The target is amicyanin from Nocardiaceae: MKALGLLAALSITLAATACSTSTTPAAPAEPAAENQVTVADRMFTPQSLTITAGETVTWVFADRAMAHNVVADDKSFRSELMQSGQFTHTFDTAGTYTYHCTPHPDMTATIIVEP

The starting binder is a nanobody, numbered sequentially along its chain: QVQLVESGGGLVQAGGSLRLSCAASGNISSRALMGWYRQTPGSQRELVATIGIFGGEFAGNTNYVDSVKGRFTISGDNAKNTVYLQMSSLKPEDTAVYYCNLLVIRTGRGPNYRYWGQGTQVTVSS

Predicted starting complex, target first:
């Protein structure tokens, strides 16, 4: 009589993956999101931006000399006055959205939202 | 090239405090935003706080997402090129991976650039 030993060599090493932590390089620089507008120097740059419905635009404020805001002409979005910081808005509906800066009414721009 | 190194994450009880640090190696740009984003699995990174950089120094405004106002404070140390996030009155919903971020504002034509750190885990137990 030979006893068959059940060698279930199930080497499922559910090793908690020992992550190598020796050197973690910083991620390389990446372009900022394409849907970004810089707010500085009495300008919105770019002055016209085209996006697809459901996308988010990021306004980046960077003007030490004066504060700006982003105010939709149809009142659908409005930021605080900022010298530095960010403001975001998600455009769910296709259309053309003009906007301006309150203290600088000649400072104007457009978001074109395609279906 | 800039490298961002976060530290100070960990496990903390609700109501507790934690300080995150992010050291930037290399020259900080003359015009930038630096700060913190956070991310939970399955979600996009959420802005937490920023501080403005003008003239290569932490001299701009601080800004916060509403959910952390009054609880978190961002600050910078110009000598060390380091930004700090002091987190107080921590809640379980603050549990996330926190990423340091530098957004470089280009002075000419072309897109702005971002640098990201590797992330540090913050876990708030109830």
């Amino acid at each position: 009589m030979k006893a068959l030993g059940l060698l279930a060599a199930l080497s499922i090493t559910l090793a908690a993956t020992a992550c190598s932590t020796s050197t973690t390089p910083a991620a390389p620089a990446e372009p900022a999101a394409e849907n970004q507008v810089t707010v500085a120097d009495r300008m919105f740059t770019p002055q016209s931006l085209t996006i697809t419905a459901g996308e988010t635009v990021t306004w980046v404020f960077a003007d030490r000399a004066m504060a700006h805001n982003v105010v939709a002409d149809d009142k659908s979005f409005r930021s605080e006055l900022m010298q530095s910081g960010q403001f975001t808005h998600t455009f769910d509906t296709a259309g053309t959205y003009t906007y301006h800066c309150t203290p600088h009414p000649d400072m104007t721009a457009t978001i074109i939202v395609e279906p | 090239q800039v490298q961002l190194v976060e530290s100070g994450g960990g496990l903390v009880q609700a109501g507790g405090s934690l300080r995150l640090s992010c050291a930037a190696s290399g020259n900080i740009s003359s015009r930038a935003l630096m700060g913190w984003y956070r991310q939970t699995p399955g979600s996009q990174r959420e802005l937490v706080a920023t501080i403005g950089i003008f003239g290569g120094e932490f001299a701009g405004n601080t800004n916060y997402v509403d959910s952390v106002k009054g609880r978190f404070t961002i600050s910078g140390d110009n000598a060390k090129n380091t930004v700090y996030l002091q987190m107080s009155s921590l809640k379980p919903e603050d549990t996330a991976v926190y990423y340091c971020n530098l957004l470089v504002i280009r002075t000419g034509r072309g897109p702005n650039y971002r640098y990201w750190g590797q992330g540090t885990q913050v876990t708030v137990s109830s």

All structures and outcomes here come from computational prediction, and none has been tested in the laboratory.

What happens with tyrosine in place of the binder's Phe54, glutamine in place of Asn112 and asparagine in place of Tyr113? Phe54, in CDR2, rests against the target's Ala62, Asp63, Arg64 and Ser84. In CDR3, Asn112 hydrogen-bonds to target Ala32, Gln36 and Thr38, while Tyr113 lies against target Pro31. The variant brings a large predicted loss and has no reliable pose, so the start remains the current lead. A longer amide at 112 may misplace its hydrogen bonds, but any of the changes could be responsible.

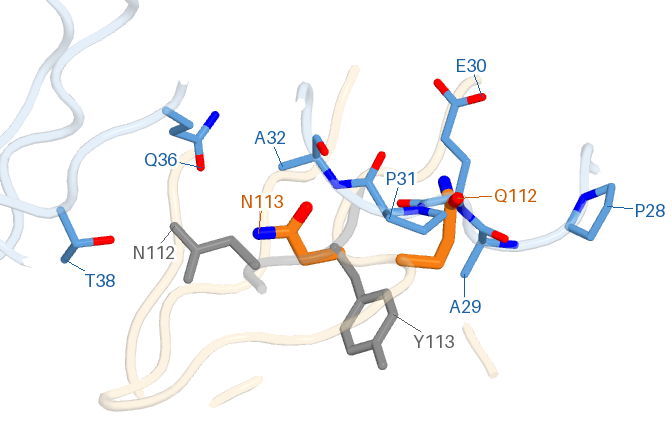
Glutamine in place of Asn112 and asparagine in place of Tyr113, overlaid on the earlier pose near target Pro31, Gln36 and Thr38, with old side chains gray, new ones orange and the target blue. Dashes in these pictures mark polar contacts in a single prediction; the text goes by what most predictions agree on, which may be fewer bonds.

How does the binder fare with phenylalanine in place of Tyr115? This CDR3 residue leans on the target's Ala29. The variant performs about the same in silico and is not kept. Phenylalanine makes the same contact, suggesting that the hydroxyl adds little in this pose.

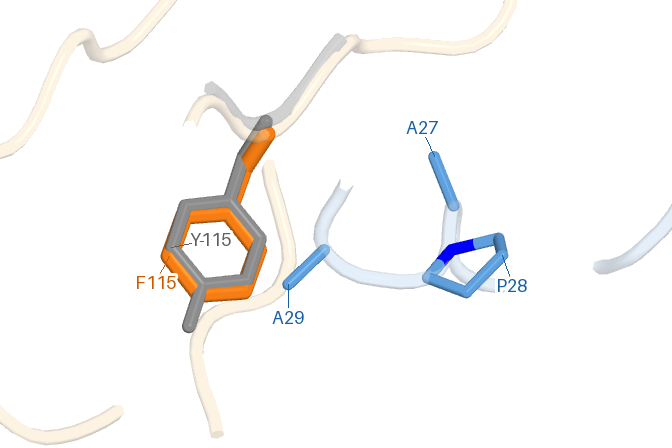
Phenylalanine in place of Tyr115, beside target Ala27, Pro28 and Ala29.

What about glutamate in place of the binder's Leu33, with phenylalanine in place of Tyr113? Leu33, in CDR1, sits against target Val60, Ser84 and Gly85, and Tyr113 against target Pro31. The pair is predicted to weaken binding sharply, leaving no dependable pose. Burying a charge on this uncharged patch is a plausible cause, although the lost tyrosine hydroxyl could also matter.

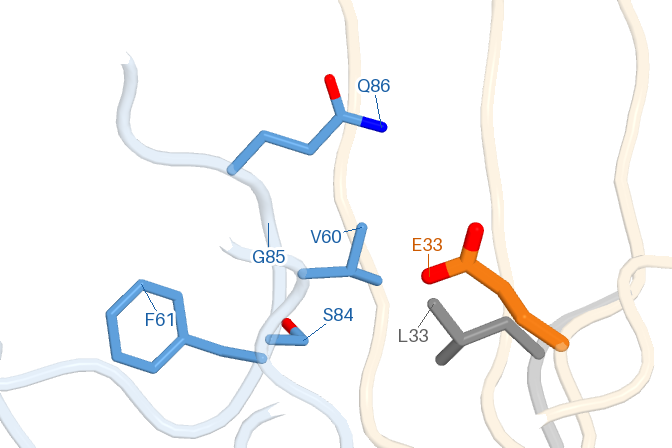
Glutamate in place of Leu33, near target Val60, Ser84 and Gly85.

What does isoleucine in place of Thr50 do? This CDR2 threonine only grazes the target's Gly85. The variant outperforms the start in silico and becomes the current lead. Ile50 packs against Gly85, probably because a larger, nonpolar side chain fills the space that glycine leaves open. Nearby, binder Leu33 trades target Val60 and Gly85 for Ala62, binder Asn61 gains a hydrogen bond to target Gln83, and Phe54 leaves target Ser84.

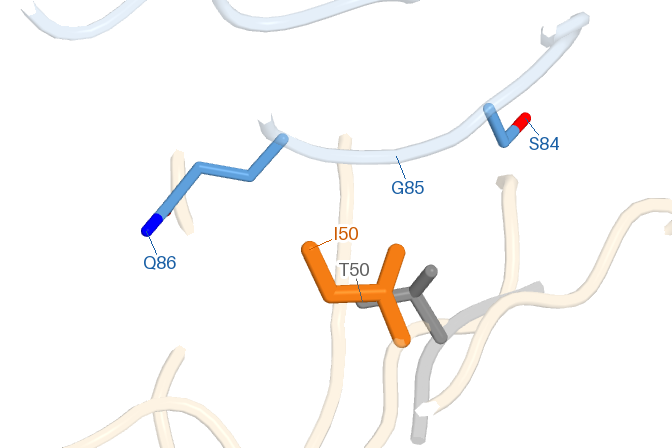
Isoleucine in place of Thr50, beside target Ser84, Gly85 and Gln86.

What follows from threonine in place of the binder's Ile50, glutamate in place of Tyr113 and lysine in place of Arg114? Ile50 covers target Gly85, Tyr113 now only brushes the target from Ala29 to Ala32, and Arg114 forms a backbone hydrogen bond with target Glu30. The result is a predicted loss. Lys114 keeps that bond and adds contact with Ala32, while Glu113 hardly engages. The packing on Gly85 and Asn61's bond to Gln83 disappear, so undoing the isoleucine likely explains at least part of the loss.

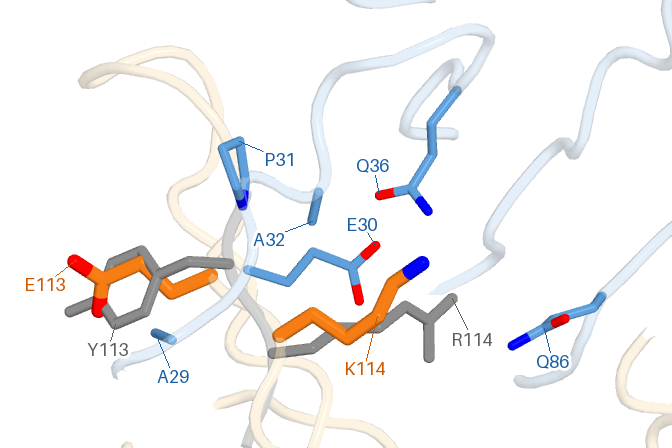
Lysine in place of Arg114 and glutamate in place of Tyr113, near target Glu30, Pro31 and Ala32.

How does alanine in place of Arg31 affect the design? This CDR1 arginine forms a salt bridge with the target's Asp41, and both packs against target Ala62 and hydrogen-bonds to its backbone. The predicted loss is large, and no credible pose remains. Alanine has neither the charge nor the reach for those bonds, so this lone change points to Arg31 as an anchor.

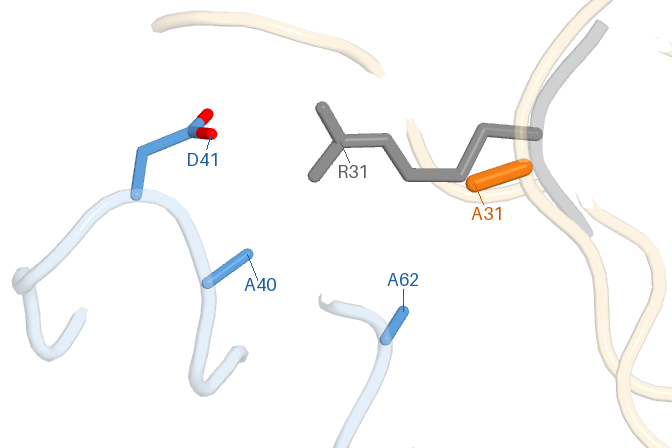
Alanine in place of Arg31, near target Ala40, Asp41 and Ala62.

What comes of tyrosine in place of the binder's Leu33, aspartate in place of Asn112 and glycine in place of Tyr115? Leu33 touches target Ala62 and Ser84, Asn112 bonds to target Ala32, Gln36 and Thr38, and Tyr115 meets target Ala29. This variant badly underperforms in silico, and its placement is uncertain. Tyrosine may crowd the patch, aspartate lacks the amide's hydrogen-bond donor, and glycine loosens the loop, but these effects cannot be separated.

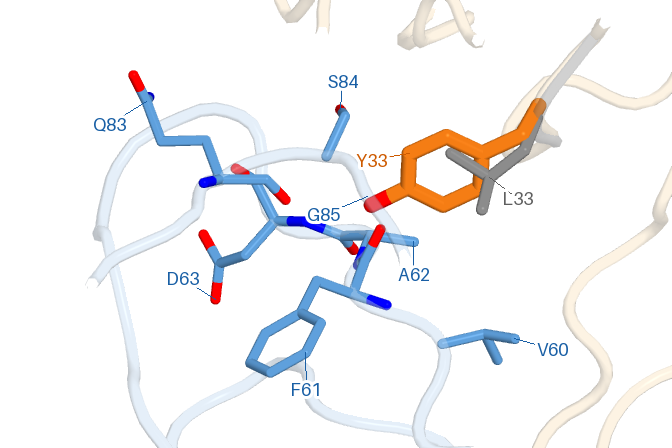
Tyrosine in place of Leu33, overlaid on the earlier pose near target Val60, Ala62 and Ser84.

And leucine in place of the binder's Ile50, serine in place of Gly52 and valine in place of Pro111? Ile50 packs against target Gly85, while Gly52 in CDR2 and Pro111 in CDR3 merely skim target Ser84 and Pro31, respectively. Binding is predicted to weaken greatly. The pose shifts: Val111 reaches target Ala32, but Leu50 leaves Gly85, Ser52 adds no firm contact, and Leu33 loses Ala62 and Ser84. Isoleucine's particular branching may matter, though it is not tested alone here.

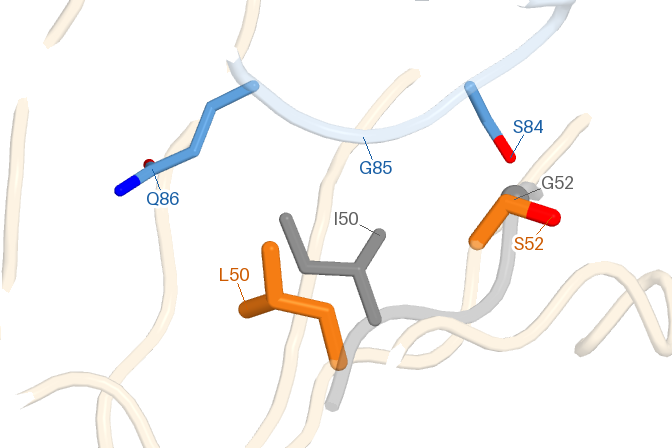
Leucine in place of Ile50 and serine in place of Gly52, near target Ser84, Gly85 and Gln86.

What is the effect of lysine in place of the binder's Ile50 and glutamate in place of Tyr115? The old residues lie against the target's Gly85 and Ala29, respectively. A steep predicted loss follows, with no trustworthy pose. Both changes put charge where there was nonpolar packing, and Glu115 might also be repelled by target Glu30.

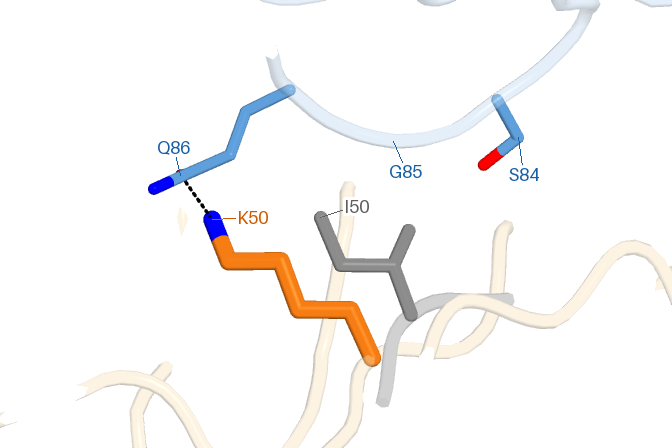
Lysine in place of Ile50, near target Ser84, Gly85 and Gln86.

What happens with just lysine in place of the binder's Gly52? The glycine makes only glancing contact with the target's Ser84. The variant falls far below the current lead in silico and yields no convincing pose. A long, positive side chain may be hard to accommodate so near target Arg64.

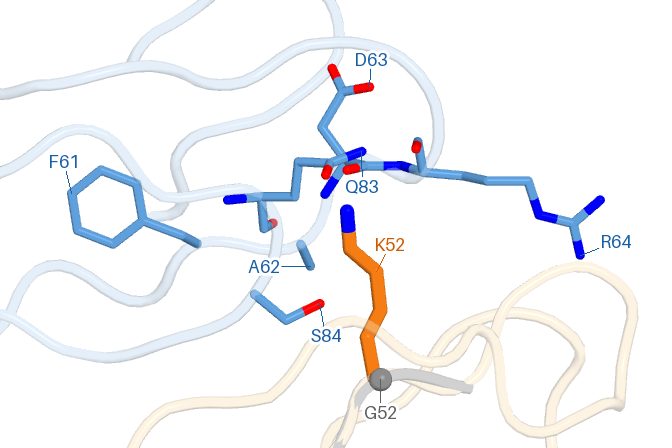
Lysine in place of Gly52, overlaid on the earlier pose near target Ala62, Arg64 and Ser84.

How about aspartate in place of the binder's Phe54? The ring lies across the target's Ala62, Asp63 and Arg64. This is predicted to weaken binding severely, and the complex has no reliable arrangement. Although aspartate could in principle pair with Arg64, it gives up the ring's broad surface and brings negative charge toward Asp63, which may explain the result.

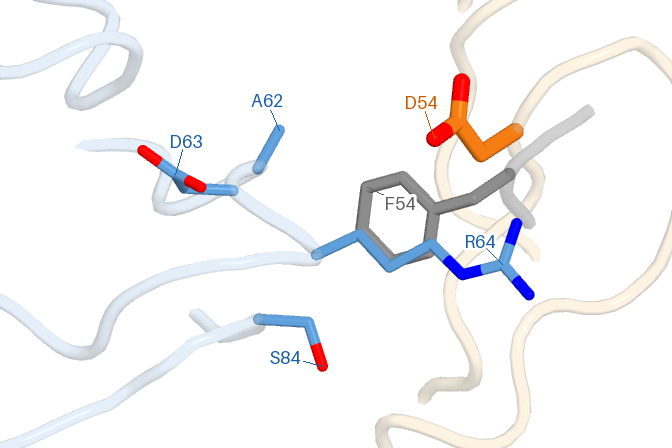
Aspartate in place of Phe54, near target Ala62, Asp63 and Arg64.

Where do threonine in place of the binder's Ile50, leucine in place of Gly52 and serine in place of Thr107 take the design? Ile50 rests on target Gly85, Gly52 grazes target Ser84, and Thr107 in CDR3 has no lasting target contact. The variant underperforms in silico. Leu52 reaches target Ala62 and Arg64, and Ser107 stays clear. However, the packing on Gly85 fades, Leu33 loses Ala62 and Ser84, and Phe54 loses Ala62, so the new contacts may not repay those given up.

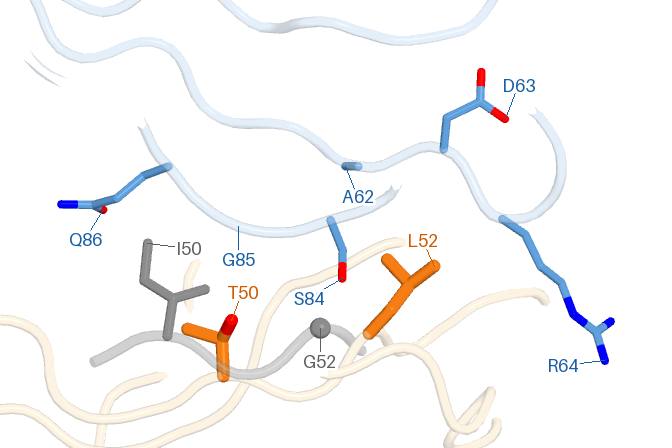
Leucine in place of Gly52 and threonine in place of Ile50, near target Ala62, Arg64 and Gly85.

What do proline in place of the binder's Thr107 and leucine in place of Arg114 do together? Thr107 stands clear of the target, and Arg114 pairs its backbone with that of target Glu30. They give a predicted gain, and this variant becomes the current lead. Leu114 bonds to the backbone of target Pro31 instead, while Pro107 makes no steady contact. Binder Leu103 and Pro111 gain packing on target Gln36 and Ala32, respectively, and binder Asn63 bonds to the backbone of target Ser84. CDR3 seems to slide along the target, perhaps stiffened by proline, but neither change can be credited alone.

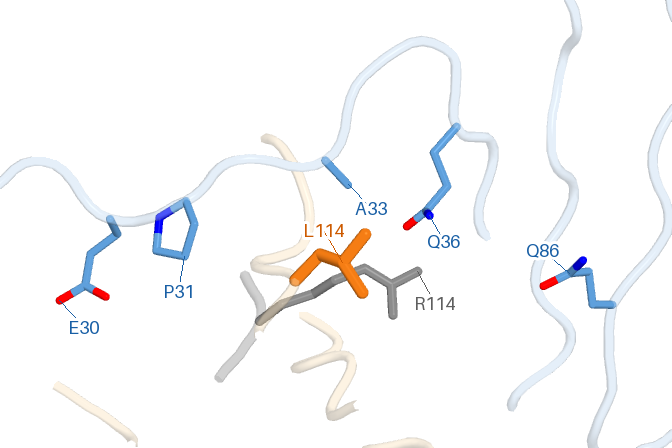
Leucine in place of Arg114, near target Glu30, Pro31 and Ala33.

What results from leucine in place of the binder's Gly52 with phenylalanine in place of Tyr115? Gly52 still skims target Ser84, while Tyr115 now hydrogen-bonds to target Glu30 and lies against Pro31. The pair is predicted to weaken binding. Leu52 meets target Ala62 and Arg64 as Phe54 loses Ala62 and Asp63, and Phe115 has no stable contact. The hydroxyl that was dispensable earlier may matter now that it has a partner.

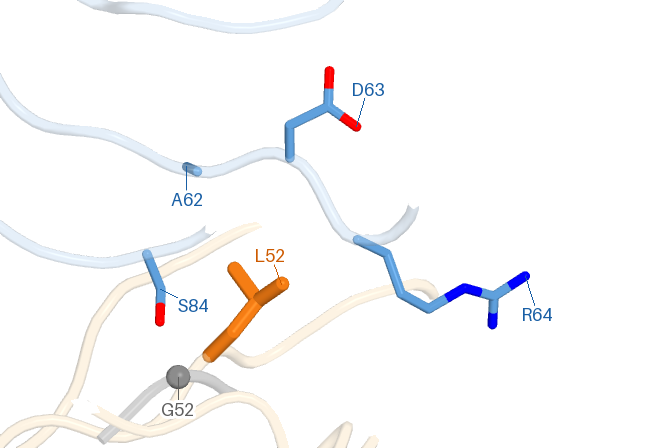
Leucine in place of Gly52, near target Ala62, Asp63, Arg64 and Ser84.

What about leucine in place of the binder's Gly52, asparagine in place of Val104 and threonine in place of Gly110? Gly52 lightly touches target Ser84, and the other two, both in CDR3, have no steady target contact. The variant outperforms the current lead in silico and replaces it. Leu52 again packs against target Ala62 and Arg64 at Phe54's expense, Thr110 reaches target Thr45 and Pro46, and Asn104 stays clear. Since Leu52 also appears in weaker variants, the gain may depend on Thr110's added surface or on retaining Ile50 and Tyr115.

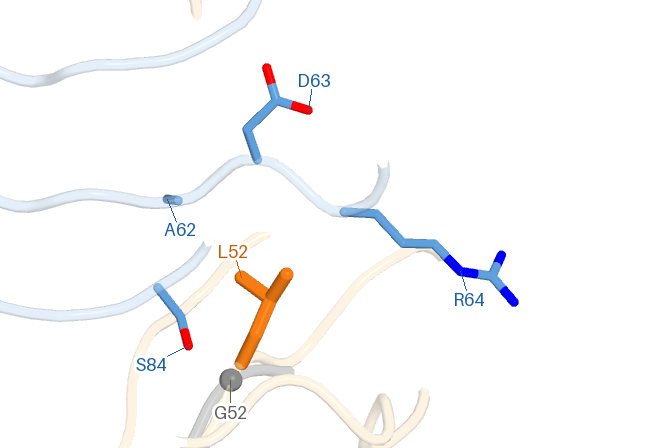
Leucine in place of Gly52, beside target Ala62, Asp63, Arg64 and Ser84.

How does the binder respond to arginine in place of Tyr113? The ring now lies along the target's Glu30, Pro31 and Ala32. The outcome is a predicted loss. Arg113 forms a salt bridge with Glu30 but gives up Pro31, while binder Thr110 and Pro111 lose their packing. An exposed salt bridge probably cannot replace a ring that helps seat the loop.

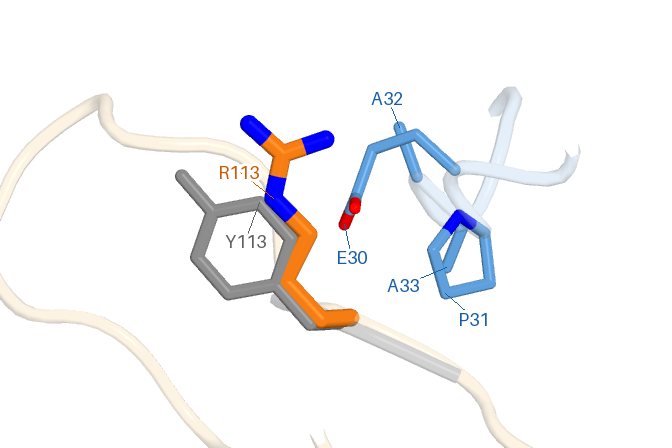
Arginine in place of Tyr113, near target Glu30, Pro31 and Ala32.

What happens with tyrosine in place of the binder's Leu52 and tryptophan in place of Phe54? Leu52 touches target Ala62 and Arg64, and Phe54 also leans on Arg64. The variant underperforms heavily in silico and has no dependable pose. Enlarging both neighbours may overcrowd this part of the interface, though either could be at fault.

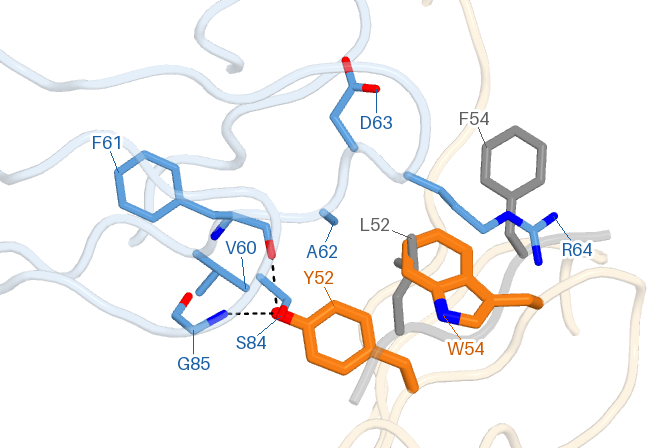
Tyrosine in place of Leu52 and tryptophan in place of Phe54, near target Ala62, Asp63 and Arg64.

The best design overall carries Ile50, Leu52, Asn104, Pro107, Thr110 and Leu114. It has a confidently modelled interface and shows a large predicted gain over the start.

Its sequence is: QVQLVESGGGLVQAGGSLRLSCAASGNISSRALMGWYRQTPGSQRELVAIILIFGGEFAGNTNYVDSVKGRFTISGDNAKNTVYLQMSSLKPEDTAVYYCNLLNIRPGRTPNYLYWGQGTQVTVSS

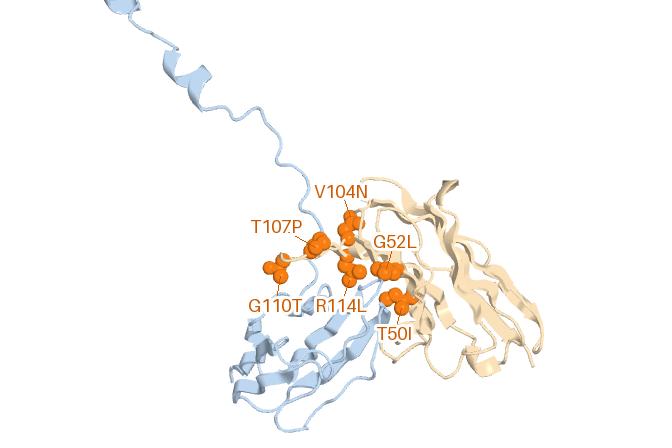
The whole final complex, with the target pale blue, the binder pale orange and side chains that differ from the start as orange spheres.

So what does this target want from a binder? The predictions favor arginine at binder position 31 to pair with target Asp41, isoleucine at 50 against target Gly85, and phenylalanine at 54 against target Arg64. Leucines at 33 and 52 cover target Ala62, though Leu52 appears in a gain only alongside Asn104 and Thr110. Framework residues Tyr37 and Asn61 to Asn63 add modelled hydrogen bonds along the target from Gln83 to Gln86.

In CDR3, the favored design keeps Asn112 bonded to target Gln36 and Thr38, with backbone bonds from positions 112 and 114 to target Ala33 and Pro31. Tyrosines at 113 and 115 lie against target Pro31, the latter also bonding to Glu30, and Thr110 extends the contact to target Thr45 and Pro46.

The predictions argue against shortening Arg31 or placing charge at binder positions 52, 54 or 113, as in the lone changes tried there. With less certainty, because other changes came along, they also disfavor charge at 33, 50 and 115, larger rings at 33, 52 and 54, and replacing Asn112.